Reshaping a helical minibinder against a bacterial DUF5615 protein

The starting design was a 69-residue minibinder with two helices joined by a loop, and it had no pose on the target that could be trusted. The target was a bacterial DUF5615 domain-containing protein, or possibly one domain of it.

Target sequence: MKVLLDHCVPQPLKNILTGHEVSHAFELGWQELHNGDLLAKAEQAFDILVTSDKNIVHQHDLSGKKLAVLVLWTNNWHELKIQSSRILLELDNLRSGDSRQMQ

Starting binder: MSYRDYSLAELRRLANEQYRLEEEFVKSVDWDPDNEEPEERYYRLHNRLMEIFRILAGLSEEEEMRRRQ

Here is the predicted structure of the unmutated complex.
């Protein structure tokens, strides 16, 4: 699936999300977009947005949209790396319009 | 020198440079599950990028408010 990583998400996550087409907001020049604009652009080109901004779940309704959102519990690369299997499982279980916050 | 002393354009340039340094670091490191030193170094680099972005976000919001009126 096409996955967009928000600017706060560590770059090395791209290398462990095997089986997905992963882009980082910095590569697209989207690193300064606010959540509403980011979601609108991501909806056009991506299946999943990965972020650590927990407020996005409460600020925006994804019902009826193609895009799904996964909210990570940390920006620390070490903690994300050791839980990479769990992140991959969550990505596989997401459906269009889902917003899921990991704990 | 504090990042607050930098102009908006300079901070954007520094953020892009910092992102590229992180990218180069990630490519140069042989990631070994038994060696946490590279991960600790990445964490410090990434915190610097996030600090720059926090300041950029504050300045961009101020600029946007001024442009509205």
């Amino acid at each position: 699936m096409k996955v967009l990583l928000d600017h706060c998400v560590p770059q090395p996550l791209k290398n462990i999300l095997t089986g997905h087409e992963v882009s980082h907001a910095f590569e697209l020049g989207w690193q300064e977009l606010h959540n509403g604009d980011l979601l609108a652009k991501a909806e056009q080109a991506f299946d999943i947005l990965v972020t650590s901004d927990k407020n996005i779940v409460h600020q925006h309704d994804l019902s009826g949209k193609k895009l799904a959102v996964l909210v990570l519990w940390t920006n620390n690369w070490h903690e994300l790396k050791i839980q990479s299997s769990r992140i991959l499982l969550e990505l596989d279980n997401l459906r269009s319009g889902d917003s899921r916050q990991m704990q | 020198m504090s990042y607050r002393d930098y102009s908006l354009a300079e901070l954007r340039r520094l953020a892009n440079e910092q992102y590229r340094l992180e990218e180069e670091f990630v490519k140069s490191v042989d990631w070994d599950p038994d060696n946490e030193e590279p991960e600790e170094r990445y964490y410090r680099l990434h915190n610097r990028l996030m600090e720059i972005f926090r300041i950029l976000a504050g300045l961009s919001e101020e600029e946007e408010m001024r442009r509205r009126q």

All structures and binding changes here come from a computational model judging predicted interfaces, and none was measured. Each candidate was made from, and compared with, the best design so far, called the parent.

The predicted outcome of Ala57→Leu, in the binder's second helix, was an improvement. The design now settled into a defined pose, with Leu57 against the target's Glu32 and His34. The longer side chain plausibly reached surface that a methyl group could not. This candidate became the parent.

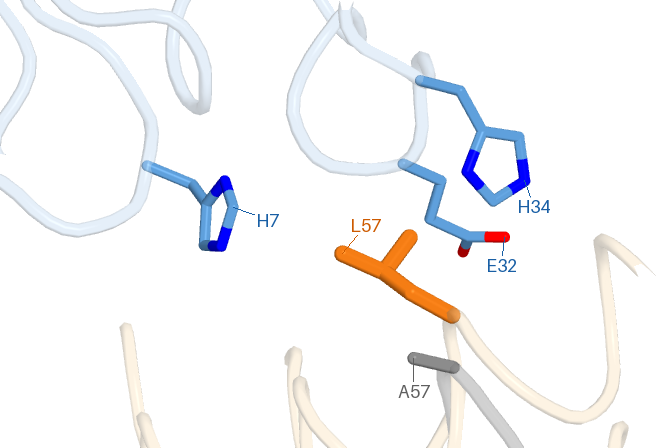
Ala57→Leu near the target's His7, Glu32 and His34, with the old side chain gray, the new one orange and target residues blue. The close-ups each come from a single predicted structure, whose polar contacts are dashed; a bond that most other predictions lack is treated as absent in the text.

With Arg12→Tyr in the first helix, the binder was predicted to underperform the parent. Arg12 had lain against the target's Glu32 and formed a salt bridge with it, whereas the tyrosine variant had no reliable pose. A neutral ring cannot pair charges with a carboxylate, which may explain the loss.

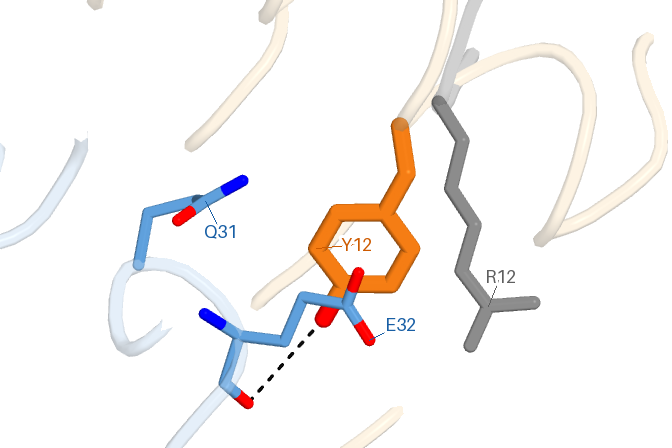
Arg12→Tyr beside the target's Gln31 and Glu32.

For Phe53→Trp, in the second helix, modelled binding was weaker than the parent's. The phenylalanine had nestled among the target's His7, Phe26, Gln31 and Glu32. With tryptophan the placement became uncertain, suggesting that the larger double ring did not fit there.

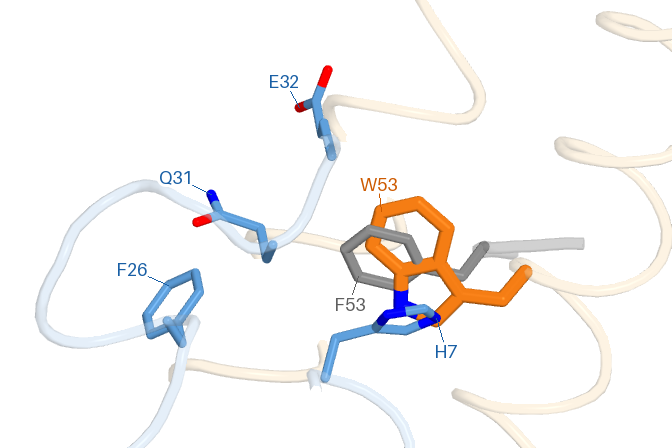
Phe53→Trp with the target's His7, Phe26, Gln31 and Glu32.

The verdict on Met50→Ala, a helical turn earlier, was poorer predicted binding. Methionine had covered the target's His7 and Cys8, and without it no convincing pose emerged. Alanine was probably too short to fill that space.

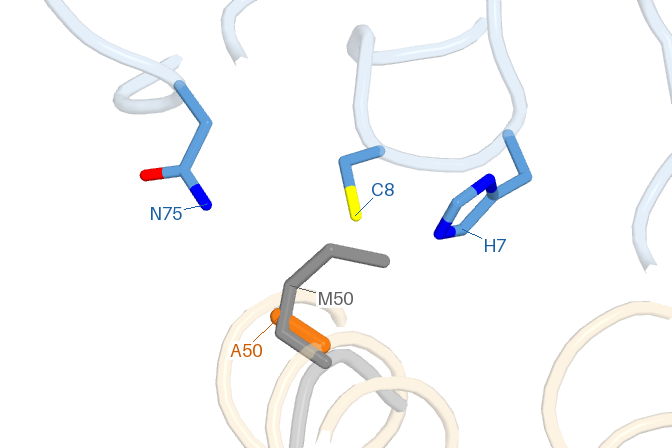
Met50→Ala near the target's His7, Cys8 and Asn75.

As for Glu39→Asp + Ser60→Arg, both in the second helix, the candidate was predicted to bind far better. Asp39 kept the glutamate's hydrogen bond to the target's His78 and salt bridge to Lys81, while also packing against Trp77 and Lys81. Ser60 had only grazed the target's His34; Arg60 hydrogen-bonded to it and engaged Glu32 through packing, a salt bridge and a backbone hydrogen bond. The binder's Tyr19 also traded a hydrogen bond to the target's Gln11 for contact with His24. Both changes made chemical sense, though their shares could not be separated, and both passed into the new parent.

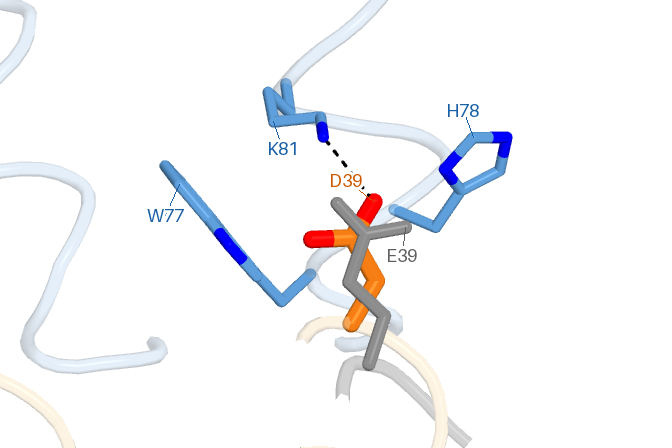
Glu39→Asp with the target's Trp77, His78 and Lys81.

The computed result of Glu22→Leu + Glu64→Arg, one in each helix, was a large loss. Position 22 only brushed the target's Gln11 either way, but Arg64 gave up the hydrogen bond that Glu64 had made to the target's His34. Elsewhere the binder's Tyr19, Tyr42 and His46 each lost an interaction, although its Pro33 backbone gained a hydrogen bond to the target's Lys81. The disturbance was widespread and could not be pinned on either change.

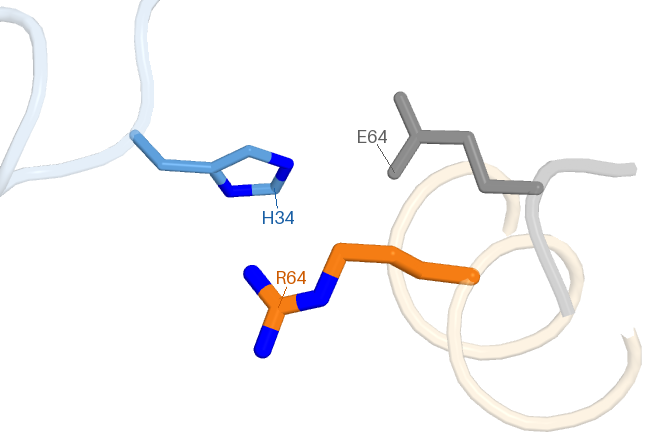
Glu64→Arg beside the target's His34.

Carrying Phe53→His, the binder fell far below the parent in the predictions. The phenyl ring's packing against the target's His7, Phe26, Gln31 and Glu32 gave way to an undefined pose. Histidine is aromatic too, but much more polar, so this spot seemed to need a hydrophobic group.

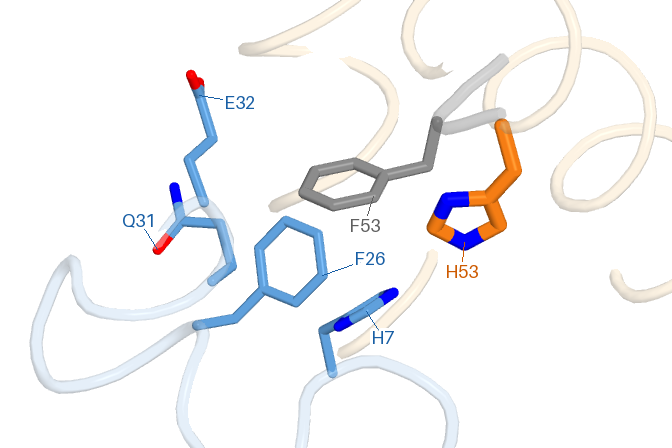
Phe53→His laid onto the earlier design's pose, with the target's His7, Phe26, Gln31 and Glu32.

For Arg12→Lys, predicted binding was much weaker. Lysine still lay against the target's Glu32 but made no salt bridge. The binder's Tyr19 and Asp39 picked up interactions, while its His46 and Met50 lost contacts with the target's His7, Cys8 and Pro10. Positive charge alone was evidently not enough; arginine's reach and broad guanidinium group probably mattered.

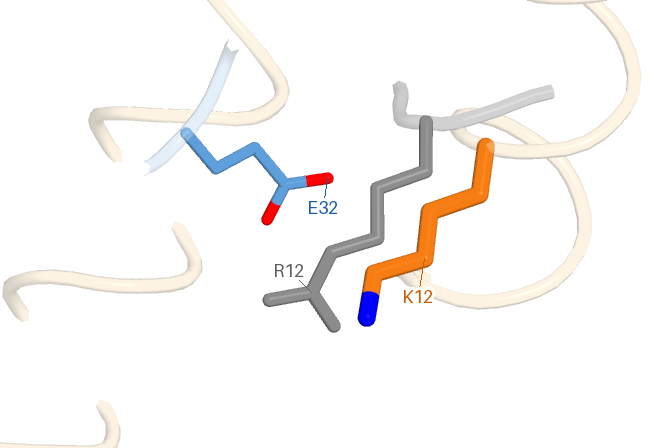
Arg12→Lys beside the target's Glu32.

Asp39→Gln + Leu57→Asn came down to far poorer modelled binding. Neutral Gln39 kept only packing against the target's His78, losing the hydrogen bond there, the Lys81 salt bridge and the Trp77 contact. Leu57 had been only lightly touching the target's His7 and Glu32 in this parent, and Asn57 made no lasting contact. The binder's Trp31, Phe53 and Arg60 also lost interactions. Removing the charge was a plausible cause, but it was not tested alone.

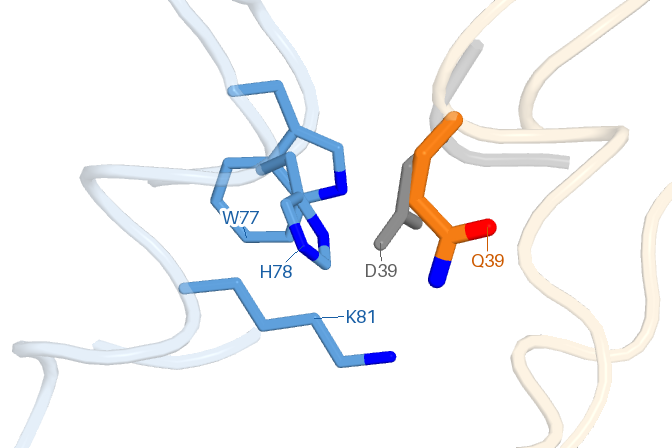
Asp39→Gln with the target's Trp77, His78 and Lys81.

The His46→Phe variant, altered in the second helix, was expected to bind better. Histidine had touched the target's Pro10 and hydrogen-bonded to the Cys8 backbone. Phenylalanine gave up that bond but packed against Cys8, Pro10 and Asn75, and the broader nonpolar contact apparently outweighed it. The binder's Tyr19 gained packing and a hydrogen bond with the target's Glu27, and its Val26 met Gln11, although its Met50 left His7. This became the parent.

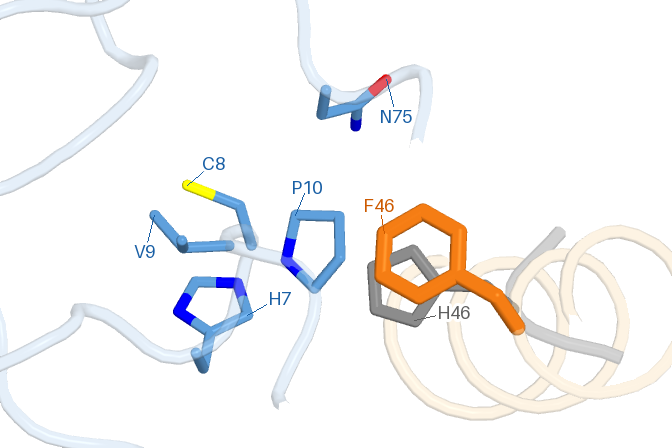
His46→Phe with the target's His7, Cys8, Val9, Pro10 and Asn75.

The predicted effect of Asp32→Ala + Tyr42→His was a large loss. The binder's Asp32, in the loop, had made a backbone hydrogen bond to the target's Lys81. Tyr42, in the second helix, had covered the target's Pro10, Pro12 and Trp77 and hydrogen-bonded to the Gln11 backbone. The variant could not be placed with confidence. A smaller, polar ring may have suited that nonpolar patch badly, or the loop may have needed its aspartate to hold its shape.

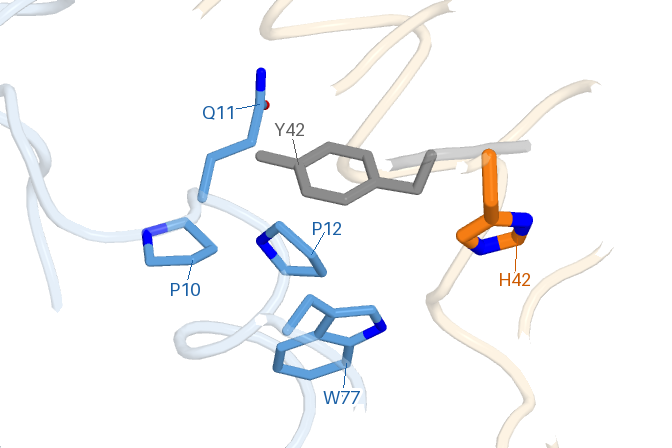
Tyr42→His laid onto the earlier design's pose, with the target's Pro10, Gln11, Pro12 and Trp77.

With Arg12→Lys + Ala15→Leu, the binder was computed to fall well short of the parent. Lys12 again made no salt bridge to the target's Glu32. Ala15 had sat against the target's Phe26, whereas Leu15 merely skimmed Glu32. The first helix seemed to shift: its Tyr19 lost interactions with the target's Gln11, His24 and Glu27, and new contacts formed with Gln31 and Phe26. Since lysine alone had already done badly, the leucine's own cost remained unknown.

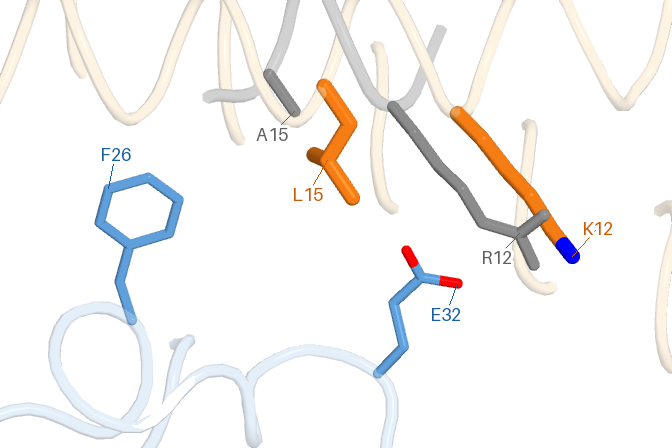
Arg12→Lys + Ala15→Leu with the target's Phe26 and Glu32.

For Glu23→Asn + Leu49→Ile, one in each helix, predicted binding was weaker. Glu23 had sat close to the target's like-charged Glu27; Asn23 removed that pairing but made only glancing contact with Gln11 and Lys14. Ile49 met the target's Phe26 as leucine had. The binder's Tyr19 and Val26 each lost an interaction with the target's Gln11, so any relief from repulsion was apparently outweighed, though by which change was unclear.

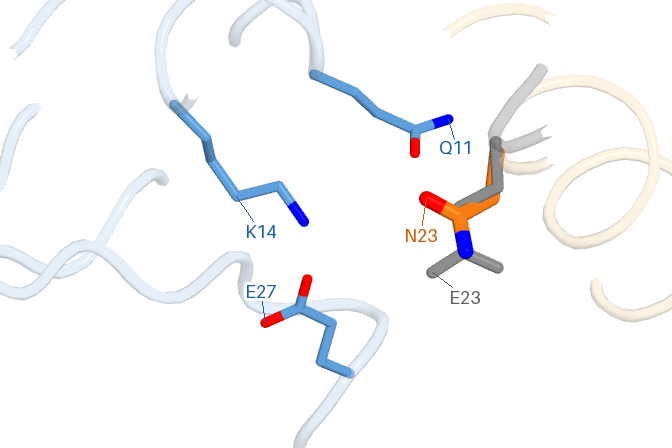
Glu23→Asn near the target's Gln11, Lys14 and Glu27.

The upshot of Met50→Phe was poorer computed binding. Methionine had rested on the target's Cys8, while the ring scarcely reached Cys8 or Asn75. With alanine also having lost ground, the position seemed to prefer a long, flexible side chain.

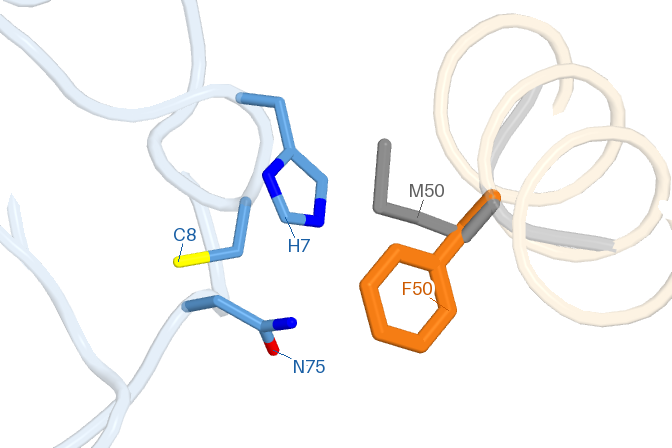
Met50→Phe near the target's His7, Cys8 and Asn75.

Phe53→His, now on the parent carrying Phe46, was predicted to bind far worse. Once more, no dependable pose replaced the packing against the target's His7, Phe26, Gln31 and Glu32. The gain at position 46 had not made a polar ring tolerable here.

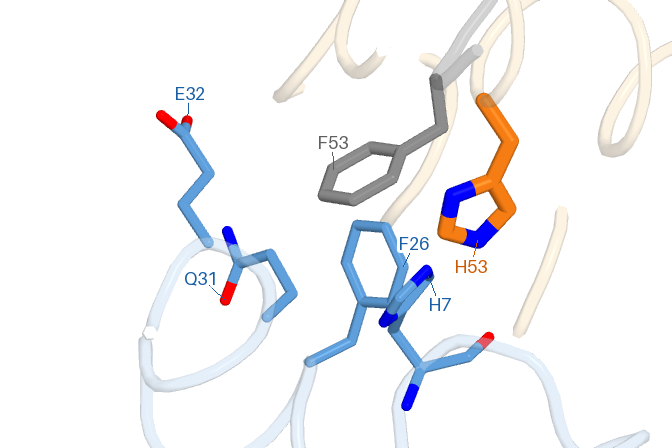
Phe53→His laid onto the earlier design's pose, among the target's His7, Phe26, Gln31 and Glu32.

The modelled outcome of Ser2→Asn was essentially no change. Neither residue, in the binder's N-terminal loop, made steady contact with the target, so there was little to gain or lose. The parent kept its serine.

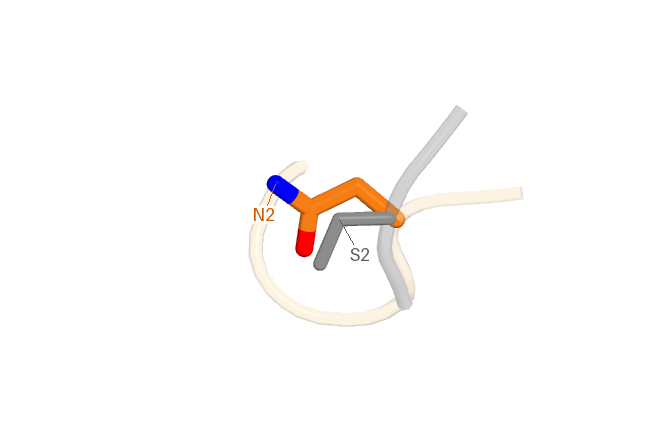
Ser2→Asn, with no target residue close enough to be drawn.

With Tyr42→Phe, the binder was predicted to perform like the parent. The ring still covered the target's Pro10, Pro12 and Trp77, but the hydrogen bond to the Gln11 backbone went with the hydroxyl. The binder's Leu57 meanwhile gained packing against the target's Glu32. The ring therefore appeared to matter more than the hydroxyl, and the parent stayed as it was.

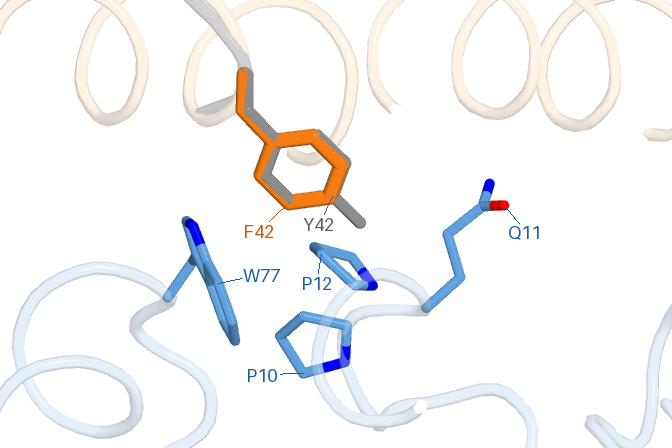
Tyr42→Phe with the target's Pro10, Gln11, Pro12 and Trp77.

For Phe53→Leu, expected binding was on par with the parent's. Leucine kept the contacts with the target's His7 and Phe26 but not those with Gln31 and Glu32, and the binder's Leu57 packed against Glu32, perhaps compensating. The binder's Trp31 and Asp39 each lost an interaction. Set beside tryptophan and histidine, this suggested that moderate size and hydrophobicity counted for more than aromaticity. The change was not carried forward.

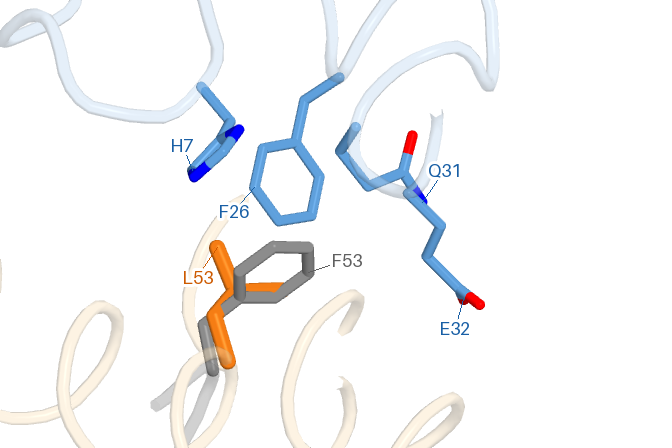
Phe53→Leu with the target's His7, Phe26, Gln31 and Glu32.

The best design overall thus carried Glu39→Asp + His46→Phe + Ala57→Leu + Ser60→Arg. It had a confidently modelled interface and was predicted to bind far better than the start.

Final binder: MSYRDYSLAELRRLANEQYRLEEEFVKSVDWDPDNEEPDERYYRLFNRLMEIFRILLGLREEEEMRRRQ

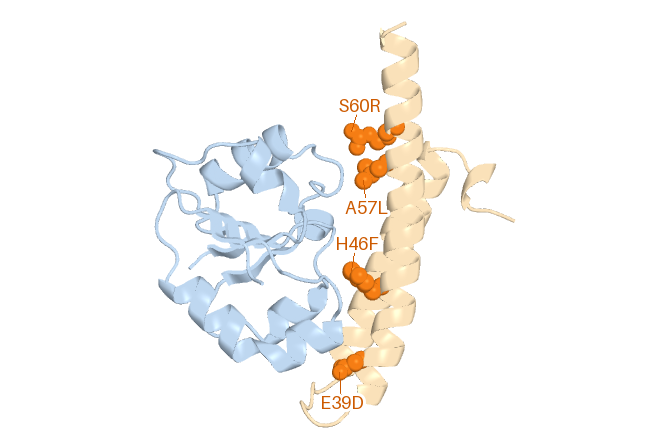
The whole final complex, with the target pale blue, the binder pale orange and side chains that differ from the start as orange spheres.

For this target, the predictions favored a hydrophobic stripe along the binder's second helix. That meant tyrosine or phenylalanine at 42 over the target's Pro10, Pro12 and Trp77, phenylalanine at 46 against Cys8 and Pro10, methionine at 50 on Cys8, and phenylalanine or leucine at 53 against His7 and Phe26. Leucine was preferred to alanine at 57, although it made no firm contact in the final model.

Charged partners were favored at both ends of that stripe: the binder's Asp39 facing the target's Trp77, His78 and Lys81, and its Arg12 and Arg60 converging on the target's Glu32, with Arg60 also reaching His34. The binder's Tyr19 and Trp31 added broad contacts, around the target's Phe26 and Trp77 respectively, but were never varied.

The predictions argued against lysine or tyrosine at binder position 12, alanine or phenylalanine at 50, and tryptophan or histidine at 53. Neutralizing Asp39, reversing the charge of Glu64 and putting histidine at 42 also looked risky, though each was seen only alongside another change.